Scientist: The site on Parabacteroides goldsteinii sensory transduction protein regX3 is a helix where arginines and a lysine surround a small nonpolar patch. How does a binder accommodate both kinds of surface?

The target is: MEDTPNVELVYENLKMSVGNKKVLLNGEEIPFTKKEFEILRLFLENKNRVFTREEMLTRVWSDEVIVLDRTIDVNITRLRKKIGEYGKNIVTRLGYGYCFEG

The starting minibinder, of 82 residues, is: HLISEERVIEATKIILKLYVKDAKKLGEKAEKFGEDLYKAYLKGDYERMVELMVDFMEKNKVSYDALLKFVLSFFKWLEENQ

Co-folded model of the target and the binder:
Amino acid sequence: MEDTPNVELVYENLKMSVGNKKVLLNGEEIPFTKKEFEILRLFLENKNRVFTREEMLTRVWSDEVIVLDRTIDVNITRLRKKIGEYGKNIVTRLGYGYCFEG
Amino acid sequence: HLISEERVIEATKIILKLYVKDAKKLGEKAEKFGEDLYKAYLKGDYERMVELMVDFMEKNKVSYDALLKFVLSFFKWLEENQ
Repeated sequence: MEDTPNVELVYENLKMSVGNKKVLLNGEEIPFTKKEFEILRLFLENKNRVFTREEMLTRVWSDEVIVLDRTIDVNITRLRKKIGEYGKNIVTRLGYGYCFEG
Repeated sequence: HLISEERVIEATKIILKLYVKDAKKLGEKAEKFGEDLYKAYLKGDYERMVELMVDFMEKNKVSYDALLKFVLSFFKWLEENQ
């Protein structure tokens, strides 16, 4: 069994436990799908970096053969809603992609 | 070449019926949803359309799988009928 490091990614009251696959908002665990978790991890590891949809497909959907751009948009929309006030930090850069600003 | 409001509402109801359990019970909610999608379509506001779809499905306790199938089918229909 591979040893998973116990890494926490923290932005104010939004916390990710990478090893435990948990996300806490204001101390409360919020259920995440695998893709939502991976997107938030990507964003918190790379704050203020714009990711194109192609980059997100490569980094998050690498395990799937065919994924449409709208799949990404659905997951971003759902992720924004799940992280409460921090949804405003996920910014659409029209024509370029998405960024976690903060 | 614009798609009419009536066609958008009809497509909304048909695609809901394909993927959403007990879609007929949505009644007037489904029609209002289609009207809102049409308004966003006229503005070319695709991000707003996805927001409306997510909000509607979550409000009506529709599964993620059904939500995604609806979104993909609706945009495919839209592209094919313009």

Colleague: It uses two helices. From helix 3, E47, D55 and E58 form salt bridges with the target's R78, R80 and K81, while helix 4 lays mostly nonpolar side chains against the target's L68, R70, T71 and V74. All structures and binding effects here are computed predictions, not experimental measurements.

Scientist: What does L72→N do, on binder helix 4?

Colleague: That mutant is predicted to bind better and becomes the baseline. Leucine touches only the target's L68. Asparagine keeps that contact and adds target R70, which binder V71 now reaches too. A small polar group may suit this edge, where a loop meets the helix.

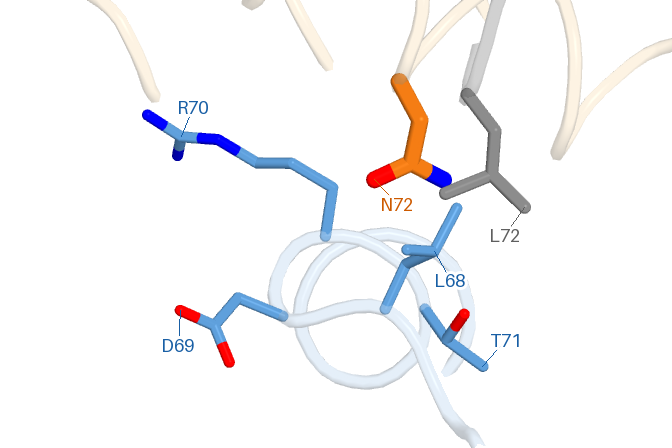
L72→N near target L68, D69, R70 and T71, with the old side chain gray, the new one orange and target residues blue. In every panel, a dashed line is a polar contact in that particular model; the text follows the consensus of the predictions, so the two can differ.

Scientist: And E58→R, on helix 3?

Colleague: It is expected to reduce affinity sharply. Glutamate pairs with target K81, whereas the arginine mutant has no reliable docked arrangement. A positive charge facing target R78 and K81 probably turns attraction into repulsion.

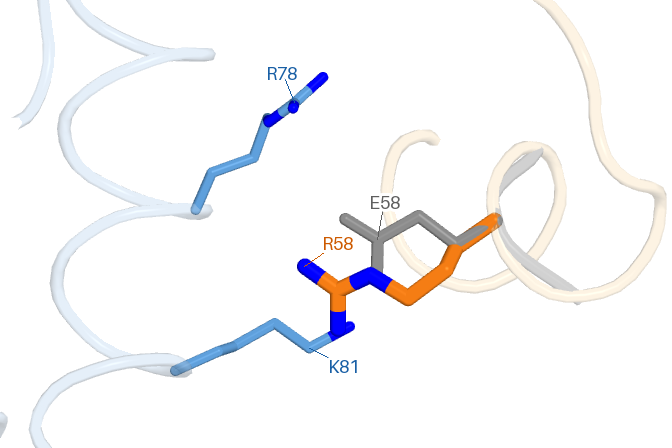
E58→R overlaid on the baseline's pose, with target R78 and K81.

Scientist: How about E47→Q/F75→D?

Colleague: The pair is predicted to bind worse. On helix 3, Q47 keeps the hydrogen bond to target T92 but loses the salt bridge to R80. On helix 4, D75 replaces a ring lying against target R70 and forms a salt bridge with it. Binder Y46 and N72 also gain hydrogen bonds. The gains apparently fall short, though the two mutations cannot be judged separately.

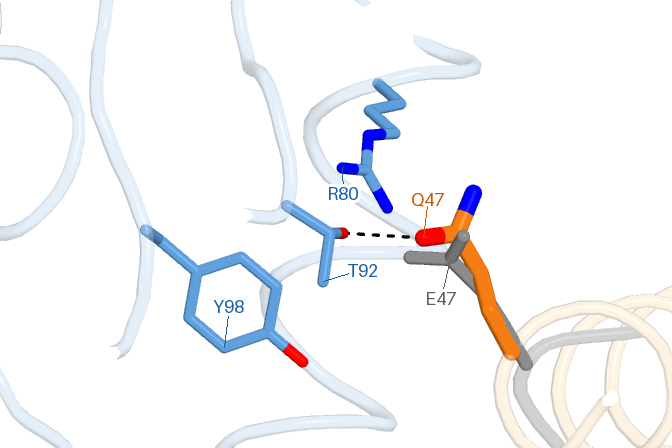
E47→Q with target R80, T92 and Y98.

Scientist: What about the binder's own L68→V?

Colleague: This is expected to enhance affinity, so it joins N72 in the baseline. Leucine rests on target T71 and V74; valine touches both plus the target's L68. Binder N72 gains a hydrogen bond to the backbone of target D69, although V50 and Y64 lose some packing. The shorter side chain may let helix 4 settle more snugly.

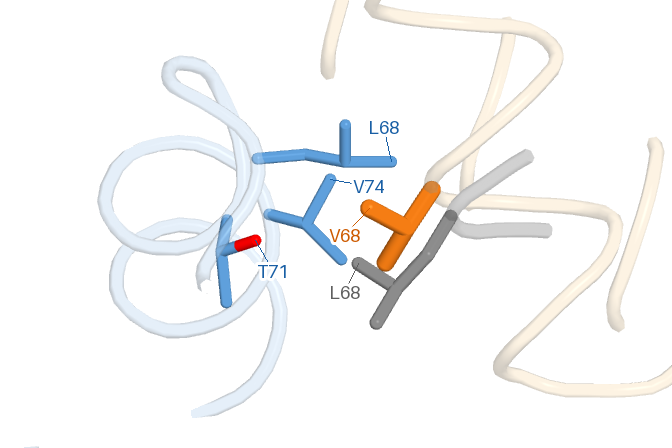
Binder L68→V with target L68, T71 and V74.

Scientist: Next door, K69→E?

Colleague: Predicted binding is essentially unchanged, and K69 stays. Either side chain only grazes the target's L68, so the reversed charge has no evident partner.

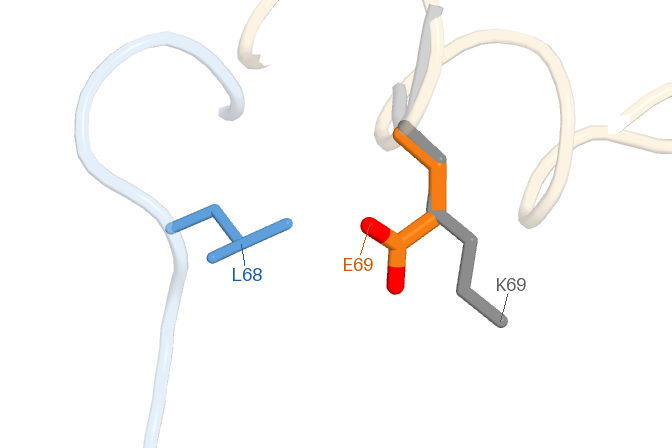
K69→E with target L68.

Scientist: L67→Q, also on helix 4?

Colleague: Expected affinity stays about level, and L67 remains. Leucine's packing on target V74 gives way to a hydrogen bond with R78. Binder Y64 gains packing, while E58 loses its bridge to target K81. These exchanges seem to cancel.

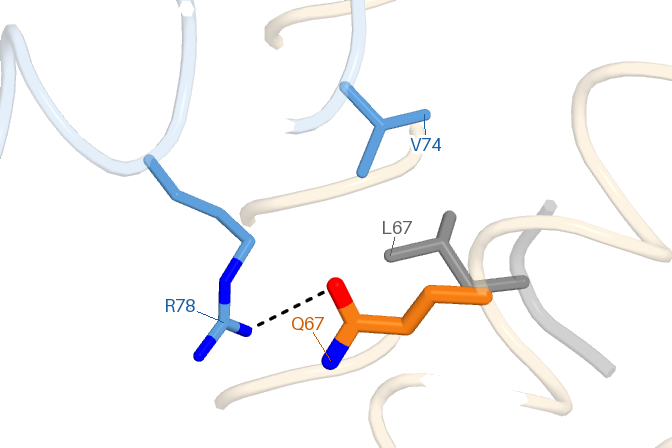
L67→Q with target V74 and R78.

Scientist: What if position 72 changes again, N72→K?

Colleague: The mutant is predicted to bind far worse. In the baseline, asparagine nestles against target L68 and R70 and hydrogen-bonds to the backbone of D69 and R70. With lysine, no dependable pose emerges. A long, positive side chain probably cannot reproduce those close bonds, and may be repelled by target R70.

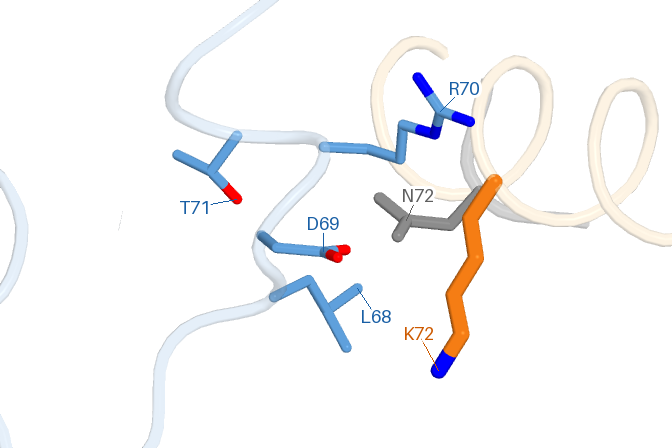
N72→K with target L68, D69, R70 and T71.

Scientist: And F75→Q alone?

Colleague: It is expected to reduce affinity. Glutamine still lies against target R70, but binder N72 loses both backbone hydrogen bonds. An aromatic face suits arginine's flat, charged group, and the ring may also steady this end of the interface.

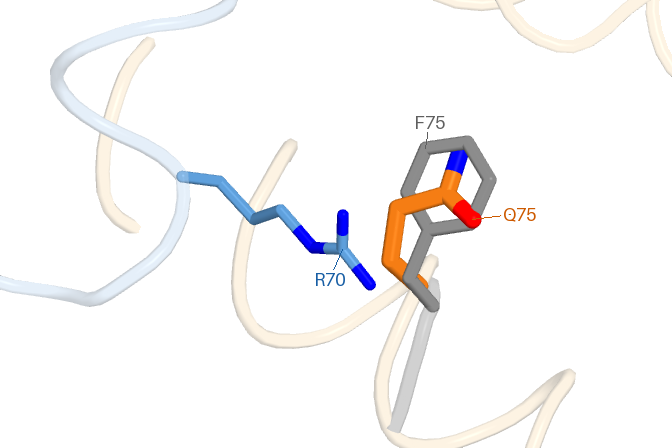
F75→Q with target R70.

Scientist: What happens with R7→E, over on helix 1?

Colleague: That one is predicted to bind worse. Neither residue makes lasting contact with the target, so the contacts offer no explanation.

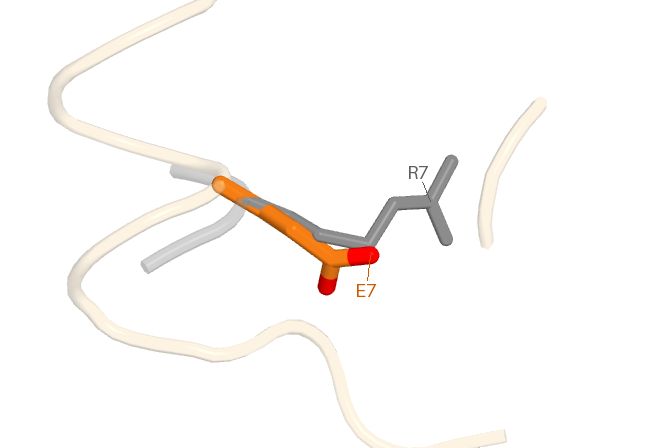
R7→E, with no target residue close enough to be drawn.

Scientist: Back on helix 3, D55→N?

Colleague: Little change in affinity is expected, and D55 is kept. The salt bridge to target K81 becomes a hydrogen bond, and binder E51 loses its packing on target T77. A neutral partner may suffice here, perhaps because E58 supplies negative charge nearby.

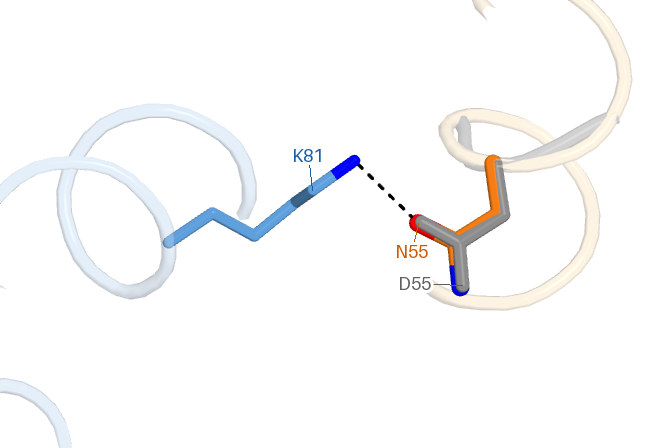
D55→N with target K81.

Scientist: Then Y46→D/V50→T, on the same helix?

Colleague: Together they are predicted to bind better, and both enter the baseline. Y46 has no persistent target contact, whereas D46 forms a salt bridge with target R70. V50 only brushes target D73, V74 and T77, whereas T50 packs against D73. Binder E51 loses its packing on target T77. The new charge pair is a plausible contributor, but neither mutation can take sole credit.

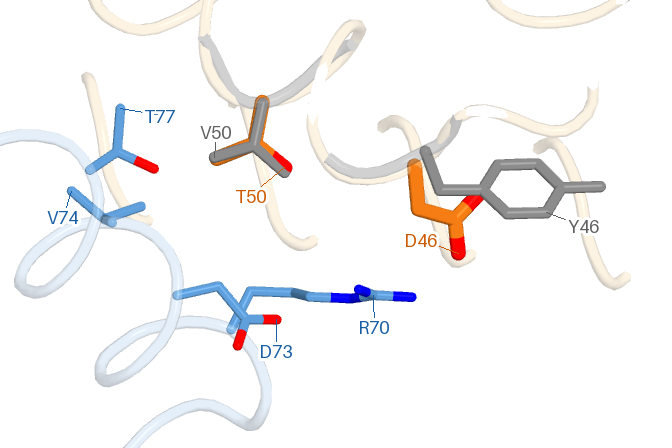
Y46→D/V50→T with target R70, D73, V74 and T77.

Scientist: How does binder V68→F fare?

Colleague: A large drop in affinity is expected. Phenylalanine still touches target T71 and V74 but loses the target's L68, while binder T50, V54 and Y64 gain packing. Since valine also outperforms leucine, the likely reading is that this spot has little room and bulk shifts the helices.

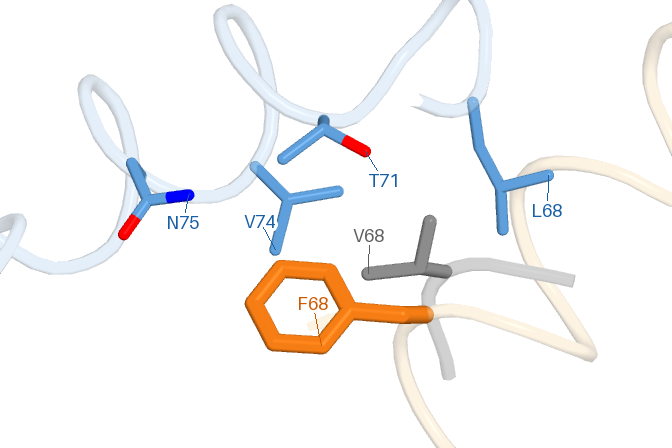
Binder V68→F with target L68, T71, V74 and N75.

Scientist: And E47→Y/E58→Q?

Colleague: This mutant is predicted to bind much worse. Y47 hydrogen-bonds to target R80 and packs against R80, T92 and Y98, but the salt bridge and the hydrogen bond to T92 are gone. Q58 scarcely reaches target R78 and K81, both bridged by E58 in the baseline. Extra packing apparently cannot replace the lost charges, though each mutation's share is unknown.

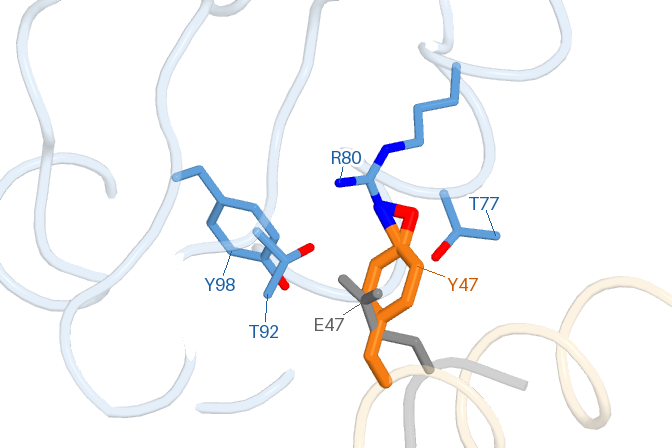
E47→Y with target T77, R80, T92 and Y98.

Scientist: What does F75→I do?

Colleague: It is expected to reduce affinity greatly. The baseline's ring rests on target R70, while the isoleucine mutant yields no trustworthy pose. Glutamine also falls short here, so the flat aromatic shape probably matters more than being nonpolar.

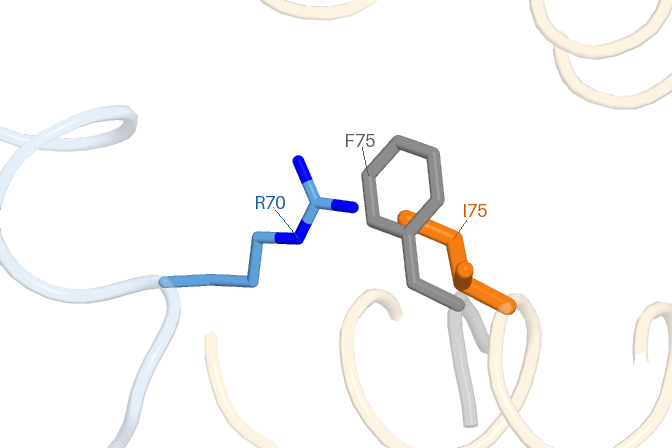
F75→I overlaid on the baseline's pose, with target R70.

Scientist: How about E47→Q/E51→D?

Colleague: The combination is predicted to bind far worse. Q47 trades the salt bridge with target R80 and the contacts with T92 for hydrogen bonds to T77, R80 and Y98. D51 hydrogen-bonds to target T77, which E51 only skims. Every mutant lacking E47 fares worse in the predictions, suggesting its charge matters, but each also carries a second mutation.

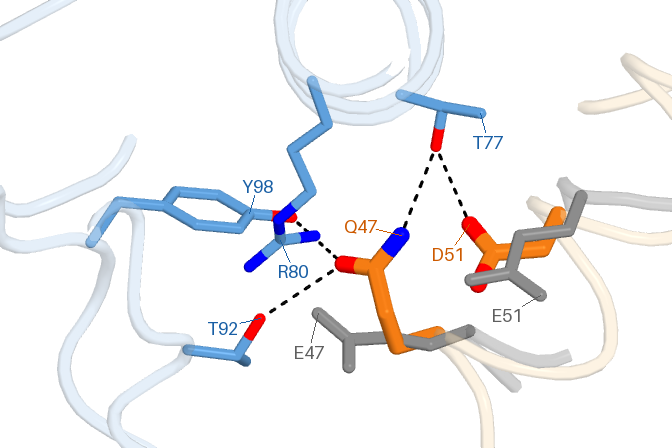
E47→Q/E51→D with target T77, R80, T92 and Y98.

Scientist: And Y64→Q/F75→L, both on helix 4?

Colleague: Expected affinity falls steeply. Y64's hydrogen bond to target N75 is replaced by Q64 contacts with V74 and R78, and L75 hardly reaches target R70. Binder E47, L67 and V68 lose packing while T50, M53 and M57 gain some, suggesting a shifted interface. Losing F75 could account for much of this, so Y64's importance remains uncertain.

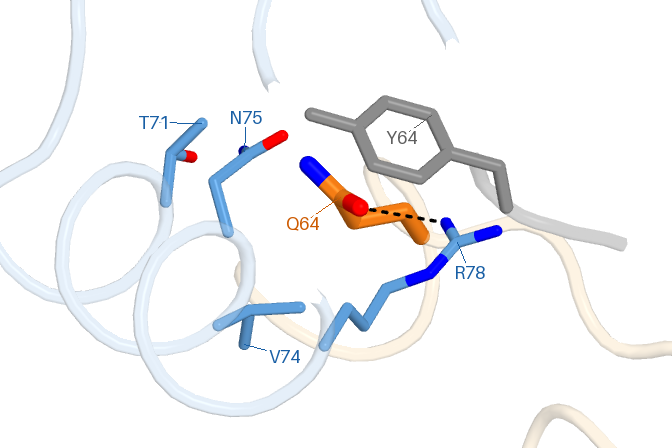
Y64→Q with target T71, V74, N75 and R78.

Scientist: What about T50→I?

Colleague: It is predicted to bind about as well, and T50 stays. Isoleucine keeps the packing on target D73 and adds V74. Threonine's hydroxyl therefore seems dispensable, and the extra nonpolar contact brings no clear benefit.

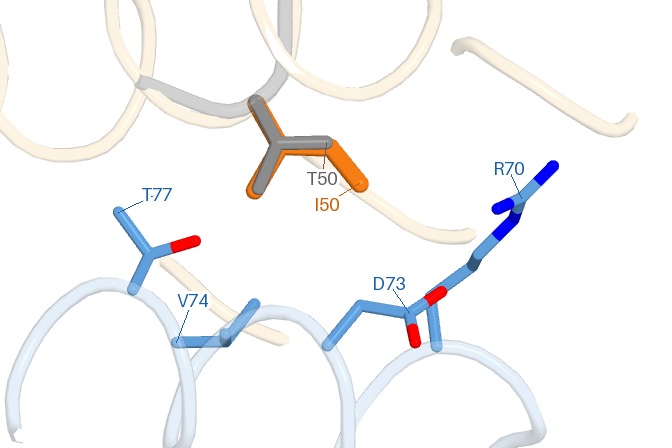
T50→I with target R70, D73, V74 and T77.

Scientist: Which design comes out best overall?

Colleague: The one carrying Y46→D/V50→T/L68→V/L72→N. It is predicted to bind far better than the starting design, with a confidently modelled interface.

Its sequence is: HLISEERVIEATKIILKLYVKDAKKLGEKAEKFGEDLYKAYLKGDDERMTELMVDFMEKNKVSYDALVKFVNSFFKWLEENQ

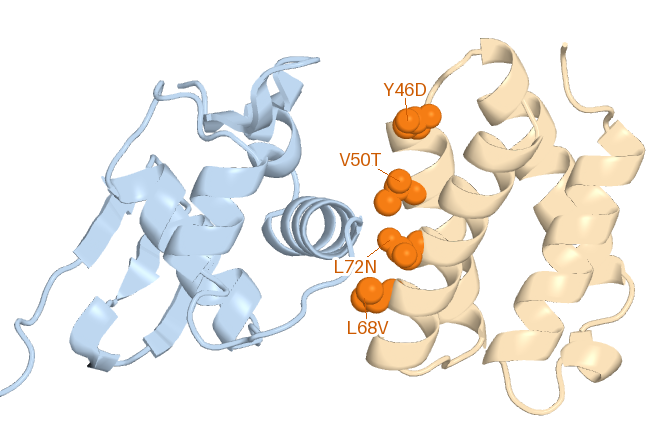
The whole final complex, with the target pale blue, the binder pale orange and side chains that differ from the start as orange spheres.

Scientist: So what does this target want from a binder?

Colleague: On helix 3, the predictions favor acids facing the target's positive residues: E58 toward R78 and K81, and probably E47 toward R80 and D46 toward R70. Binder position 55 tolerates a neutral amide, and position 50 accepts threonine or isoleucine.

On helix 4, they favor a compact valine at 68 against target L68, T71 and V74, asparagine at 72 for the target's backbone around D69, and phenylalanine at 75 against target R70. Binder V54, Y64, L67 and V71 complete the interface, with glutamine tolerated at 67.

They disfavor positive charges at binder positions 58 and 72, bulk at 68, loss of the ring at 75, and trading the glutamates' salt bridges for neutral contacts.